Researcher: The target is a bacterial TfoX N-terminal domain-containing protein: MAKVKLSYDQIAEKMVQKYEDVDHGKMMSSPALIHNNKVFAFYYGDSMVFKLGKDYDIKQHGEIKYEPLNPFKNKAPMLAWYVIGYDAVAQWDSLAEAAYKIMKEVFTADLKV

The starting nanobody, numbered sequentially along its chain: QVQLQESGGGLVQAGGSLRLSCAASGTTEGNIEMGWYRQAPGKERELVAGIFENGFANYADSVKSRFTISRDNAKNTVYLQMNSLKPEDTAVYYCAADAGFPLNLYYWGQGTQVTVSS

Co-folded model of the target and the binder:
């Protein structure tokens, strides 16, 4: 259904308009949001995927059904990436904001030399 | 817990090639994303290329077709082959390992200078 893609497109456009350092990108062949070339969220089947980090407290966004990203058979799930279905589309905005802020910290923290 | 050691940087003329290496040691958890980042003076650090544990790679648009990231699991080492180098590729290149949490599970090497002269 086009409604899932439309919801992704609306959220992605809001993020790109709100933040000068967020752009549209790709995660493999899927539309994605990037910061400094690094993907922090992307469209995935009937879902949106967010890089929130291992052990992120997802419950702060409410009771949300989620799964870790596991796109590769015979490999362990990617625990930093959270797959959130359309049944939680109301939370996609806040999840995209959280993923962006976490990703920005990766690029703004001082590197110890 | 993870320690990263880069090598392979240096001075090269435009059109030349370099191969960066990043050897990882220490305790790692599965599904670690690794990558090469770069920072030129006065610019923000940016991703150059990333590689998942299964070998899938992502590239910045500016380096696609010129740079290749690869992984040697037996040596626990990630490589960046940089061909057709341009002066705008001049930067300090950092290896990073993303073990899943933003800062305390995101490990960085010391950096290696790449300088491309015209």

Modeller: All structures and changes in binding here are computed, and none is confirmed by measurement.

Researcher: The first mutant swaps proline 102 to isoleucine in the binder's CDR3, where the proline grazes the target's Ile102. Does this undermine the starting design?

Modeller: Yes, predicted binding falls sharply. Isoleucine only brushes the target's Asp55. Binder Tyr106 gains a hydrogen bond to target Lys38, but binder Asn31 loses one to Ala76, and Phe101 leaves target Gly53 and Lys54. Proline's ring may help shape the loop.

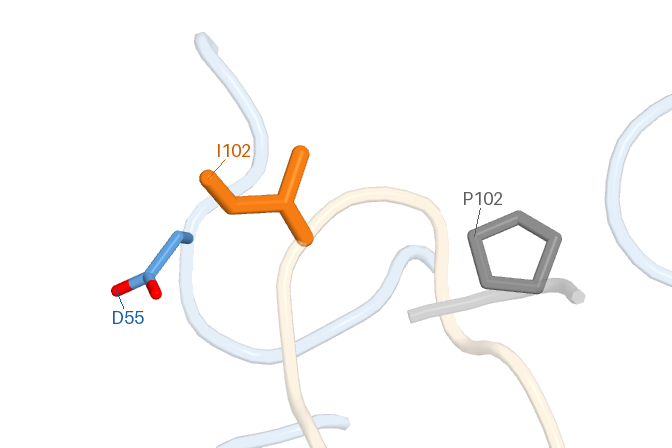
Proline 102 to isoleucine, overlaid near target Asp55, with the old side chain gray, the new orange and target residues blue. Here and below, any dashes link polar atoms that lie close in one sampled model; the description keeps to bonds found in a majority of the models.

Researcher: CDR3's Gly100 lightly touches target Gly53, Lys54 and Ala80. Does glycine 100 to alanine weaken or strengthen the association?

Modeller: It weakens it greatly in the model, leaving no reliable pose. Perhaps a methyl group has no room, or the backbone needs glycine's flexibility.

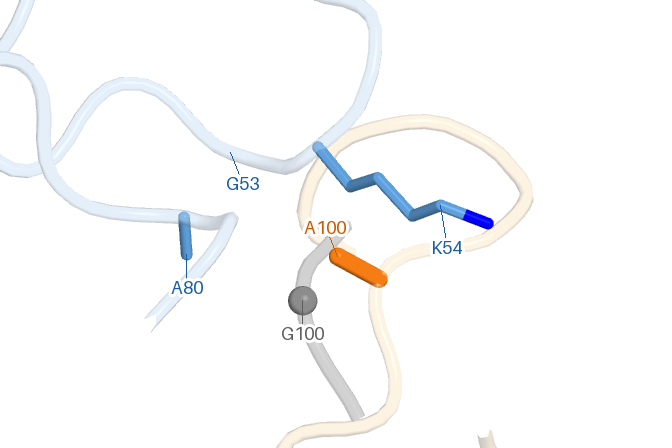
Glycine 100 to alanine, with target Gly53, Lys54 and Ala80.

Researcher: CDR2's Phe56 rests on target Met28 and Phe72, and CDR3's Tyr106 on target Val106. Is phenylalanine 56 to methionine with tyrosine 106 to methionine a gain-of-binding mutant?

Modeller: Yes, it gains predicted binding and becomes the best design so far. Met56 keeps Met28 but not Phe72, and Met106 keeps Val106. Binder Glu33 loses its salt bridge to target Lys51, and Arg45 its hydrogen bonds to the backbone of target Val106 and Phe107. Flexible methionines may suit these nonpolar patches, but the contacts neither explain the gain nor single out one swap.

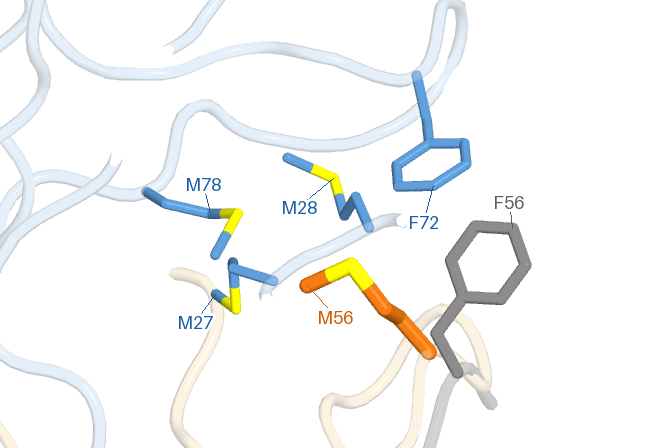
Phenylalanine 56 to methionine, with target Met27, Met28, Phe72 and Met78.

Researcher: The binder's new Met106 lies against target Val106. Does methionine 106 to threonine undermine the best design so far?

Modeller: Yes, severely, in the prediction, and its placement becomes uncertain. Threonine is short and partly polar, so it probably cannot cover the valine as methionine or tyrosine does.

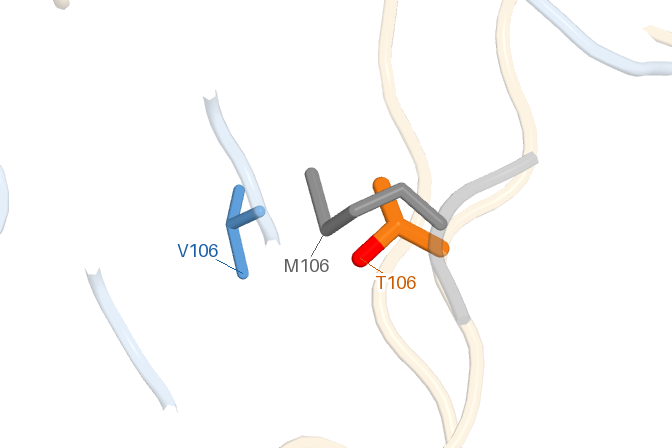
Methionine 106 to threonine, overlaid on the earlier pose near target Val106.

Researcher: CDR2's Asn54 contacts target Phe72 and Lys75, while CDR3's Leu103 skims target Asp55. Does asparagine 54 to glutamate with leucine 103 to phenylalanine weaken or strengthen binding?

Modeller: Neither is predicted, so both are dropped. Glutamate keeps the same partners without forming a salt bridge, and phenylalanine just grazes target Lys54. Binder Asn31 and Phe101 lose packing on target Met78 and Asp55, respectively. The larger side chains seem to add little.

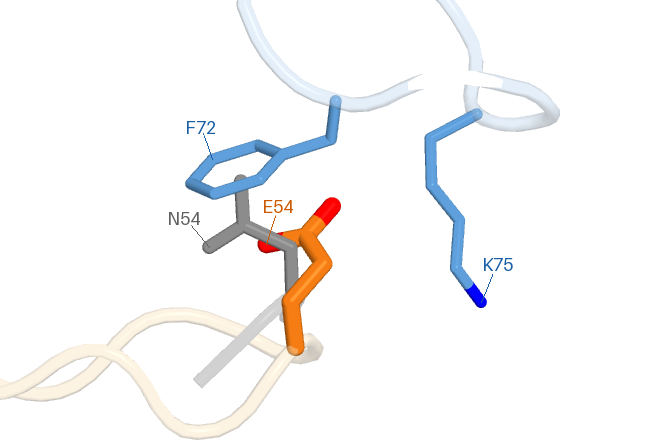
Asparagine 54 to glutamate, with target Phe72 and Lys75.

Researcher: CDR1's Glu29 forms a salt bridge with target Lys54, and CDR3's Phe101 leans on Lys54 and Asp55. Does glutamate 29 to leucine with phenylalanine 101 to serine count as a gain?

Modeller: Yes, computed binding improves, and both carry forward. Leu29 has no lasting contact, and Ser101 only brushes target Gly53 and Lys54. However, binder Glu33 regains Lys51, Glu53 meets target Met78 as Asn31 leaves it, and Asn54's backbone hydrogen-bonds to target Lys75. The binder may settle better overall, though neither swap can be credited alone.

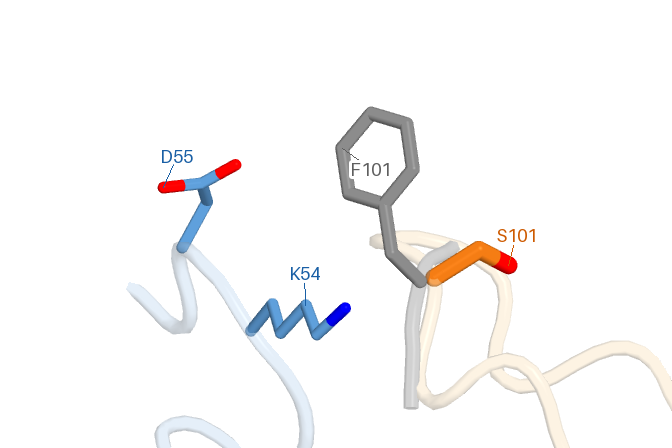
Phenylalanine 101 to serine, with target Lys54 and Asp55.

Researcher: CDR2's Phe52 sits against target Met27, Met78 and Trp81, and CDR3's Ala99 grazes target Lys54. Does phenylalanine 52 to leucine with alanine 99 to leucine undermine the best design so far?

Modeller: Yes, predicted binding drops. Both leucines keep the old partners, and binder Pro102 gains target Asp55, but binder Asn54 and Met56 lose packing on Lys75 and Met78, respectively. Leucine may fill the patch less well than an aromatic ring, although position 99 could share the blame.

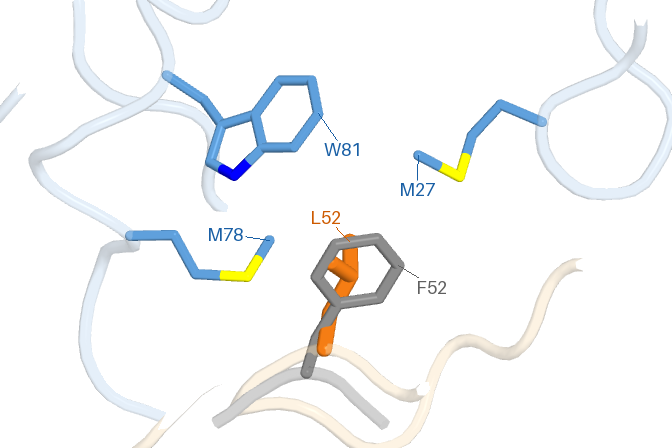
Phenylalanine 52 to leucine, with target Met27, Met78 and Trp81.

Researcher: In CDR3, Ser101 skims target Gly53 and Lys54, and Pro102 skims Lys54 and Asp55. Does serine 101 to isoleucine with proline 102 to valine weaken or strengthen the association?

Modeller: It does neither in the model, so neither swap stays. Ile101 makes only light contact. Val102 packs against target Gly53, Asp55 and Tyr56, and the backbones of binder Val102 and Ala99 hydrogen-bond to Asp55 and Lys54, respectively. Binder Met56 meanwhile loses target Phe72 and Met78, possibly cancelling the benefit.

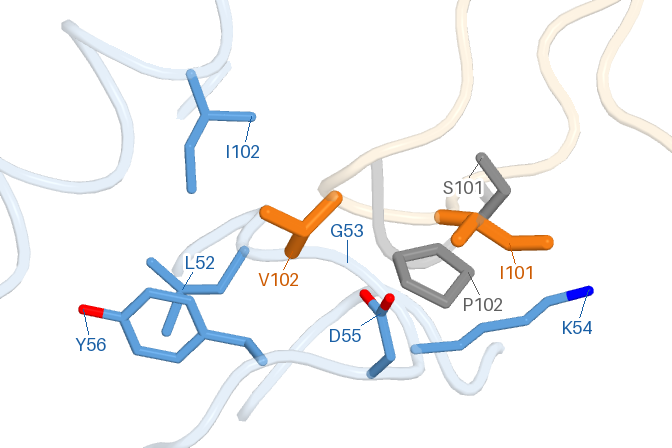
Serine 101 to isoleucine and proline 102 to valine, with target Gly53, Lys54, Asp55 and Tyr56.

Researcher: CDR3's Asp98 forms salt bridges with target Lys38 and Lys51. Is aspartate 98 to glutamine a gain-of-binding swap?

Modeller: No, predicted binding is about level, and aspartate stays. Glutamine hydrogen-bonds to both lysines. Binder Ser101 adds a hydrogen bond to target Asp55, and Leu103 packs on target Gly53 and Ile102. A neutral polar partner apparently serves as well as a charged one here.

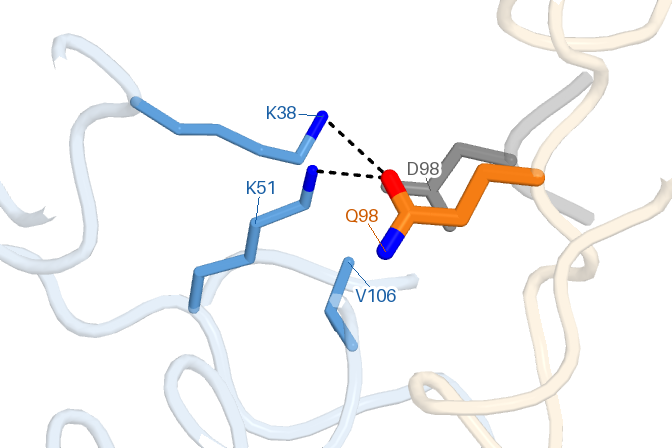
Aspartate 98 to glutamine, with target Lys38 and Lys51.

Researcher: CDR3's Asn104 has no stable contact with the target. Does asparagine 104 to glycine undermine the best design so far?

Modeller: No, it builds on it with better predicted binding, and is kept. Glycine only brushes Ile102, Glu105 and Val106 on a target helix. Those contacts explain little, but removing the side chain may let the loop bend or approach more easily.

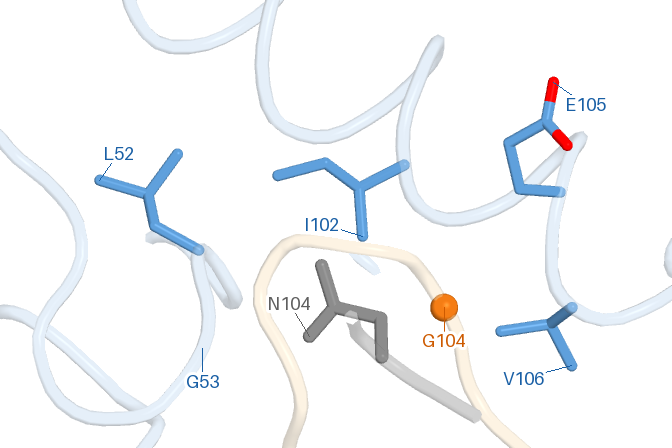
Asparagine 104 to glycine, with target Ile102, Glu105 and Val106.

Researcher: In CDR2, Phe52 still meets target Met27, Met78 and Trp81, while Glu53 grazes Met78. Does phenylalanine 52 to leucine with glutamate 53 to serine weaken or strengthen binding?

Modeller: A large weakening is predicted, with no dependable pose. Both mutants carrying Leu52 fare worse, which suggests the ring matters, though each includes another swap.

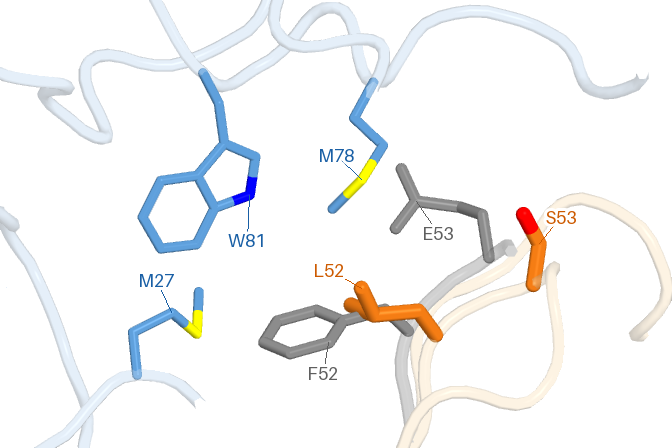
Phenylalanine 52 to leucine and glutamate 53 to serine, overlaid on the earlier pose near target Met27, Met78 and Trp81.

Researcher: Binder Asn54 touches target Phe72, and Met106 touches target Val106. Should asparagine 54 to isoleucine with methionine 106 to aspartate be considered a gain?

Modeller: No, it loses much of its predicted binding. Ile54 spreads over target Pro71, Phe72, Lys75 and Met78, but Asp106 holds no contact, and binder Pro102 leaves target Gly53 and Tyr56. A short, charged residue facing valine is the likelier culprit, given the threonine result.

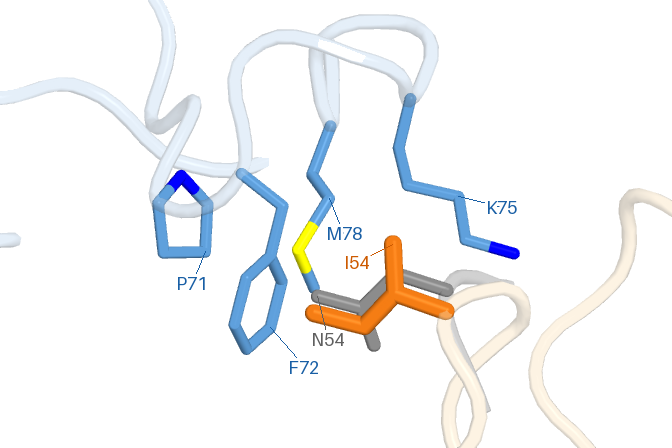
Asparagine 54 to isoleucine, with target Pro71, Phe72, Lys75 and Met78.

Researcher: With binder Phe52 on target Met27, Met78 and Trp81, and Ala99 grazing target Lys54, does phenylalanine 52 to arginine with alanine 99 to isoleucine undermine the best design so far?

Modeller: Yes, heavily, and the prediction settles on no clear pose. Arginine would bring charge into a nonpolar patch, and isoleucine may crowd the loop. Either could be responsible.

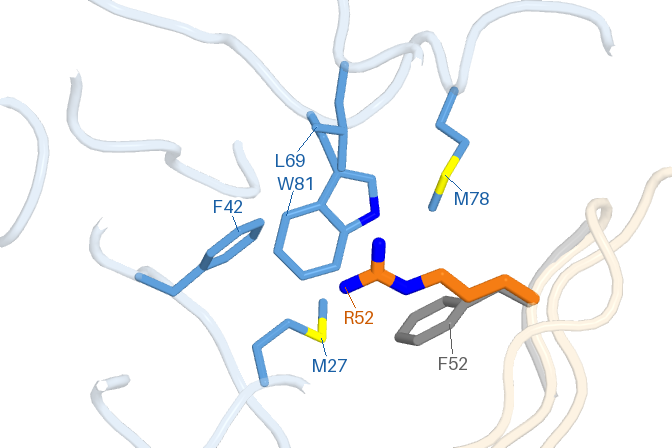
Phenylalanine 52 to arginine, overlaid on the earlier pose near target Met27, Met78 and Trp81.

Researcher: Binder Asp98 pairs with target Lys38 and Lys51, and Pro102 rests on target Gly53 and Tyr56. Does aspartate 98 to tryptophan with proline 102 to tryptophan weaken or strengthen the association?

Modeller: It weakens it greatly in the model. Trp98 loses both salt bridges and merely skims target Lys38 and Val106, while Trp102 keeps only Gly53. The lysines probably miss their polar partner, and the added bulk may distort CDR3.

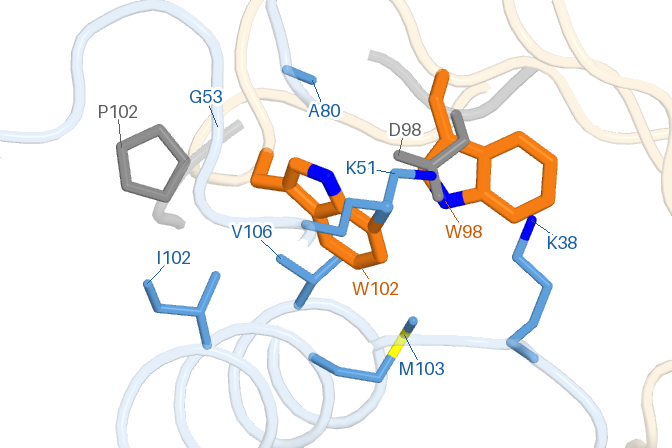
Aspartate 98 and proline 102 to tryptophan, overlaid near target Lys38, Lys51, Gly53 and Val106.

Researcher: CDR2's Asn58 lightly touches target Lys26, Met27, Met28 and Val39, and CDR3's Ser101 brushes target Leu52, Gly53 and Ile102. Is asparagine 58 to lysine with serine 101 to proline a gain-of-binding mutant?

Modeller: No, predicted binding is far worse, and no trustworthy pose emerges. Lysine might repel target Lys26, or proline might constrain the loop unfavorably.

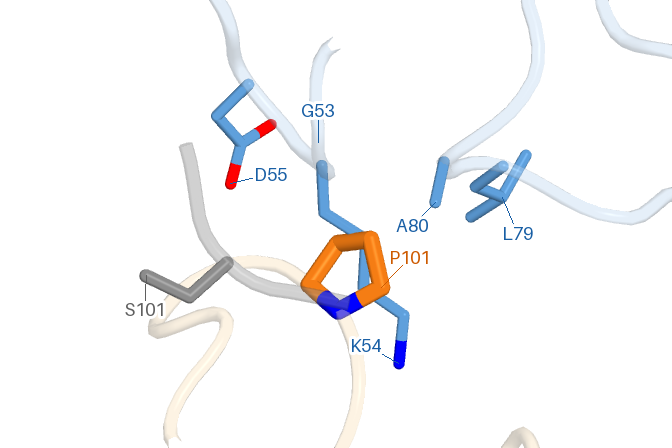
Serine 101 to proline, overlaid on the earlier pose near target Gly53, Lys54 and Asp55.

Researcher: Binder Pro102 still lies on target Gly53 and Tyr56. Does proline 102 to leucine undermine the best design so far?

Modeller: Yes, computed binding declines, and leucine finds no steady partner. Compactness may matter here, since only the valine mutant, with its accompanying swap, keeps pace with proline.

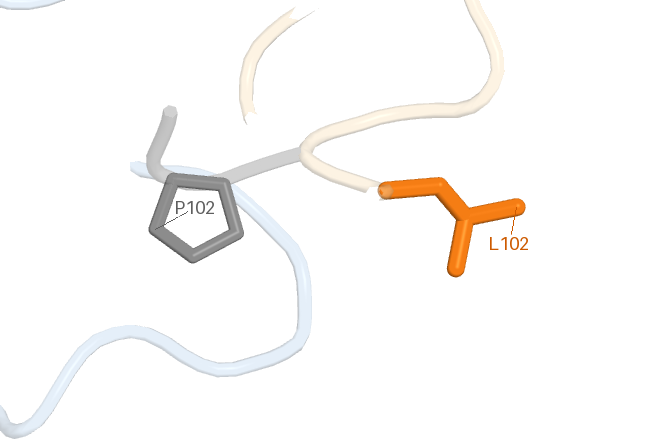
Proline 102 to leucine, overlaid, with no target residue close enough to draw.

Researcher: Which design is best overall?

Modeller: The one carrying Leu29, Met56, Ser101, Gly104 and Met106. It has a confidently modelled interface and far better predicted binding than the start: QVQLQESGGGLVQAGGSLRLSCAASGTTLGNIEMGWYRQAPGKERELVAGIFENGMANYADSVKSRFTISRDNAKNTVYLQMNSLKPEDTAVYYCAADAGSPLGLMYWGQGTQVTVSS

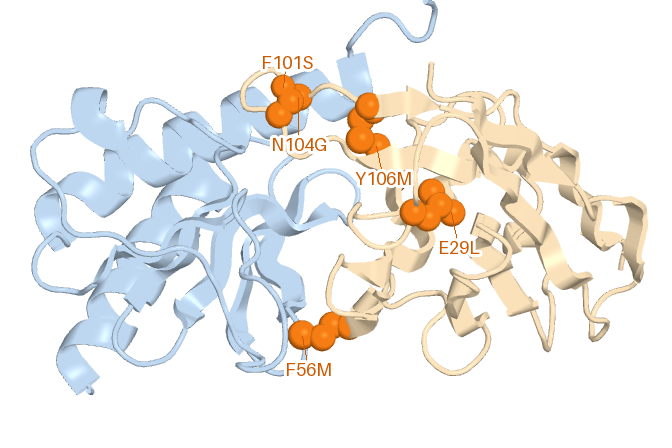
The final complex, with the target pale blue, the binder pale orange and changed side chains as orange spheres.

Researcher: What does this target want from a binder?

Modeller: The predictions favor nonpolar cover from Phe52 on target Met27, Met78 and Trp81, Met56 on target Met28 and Phe72, and a long side chain like Met106 on target Val106. Target Lys38 and Lys51 take acidic or polar partners: Glu33, and aspartate or glutamine at 98. The binder's framework, unchanged throughout, holds target Asn36 and Asn37 through residues 44 to 47, and target Lys38 and Phe107 through Tyr37.

In CDR3, they favor glycine at 100 and 104, and a compact residue like proline at 102 against target Gly53 and Tyr56. They argue against short polar residues at 106, larger ones at 100 or 102 and, on evidence from paired swaps only, tryptophan at 98 or losing the ring at 52.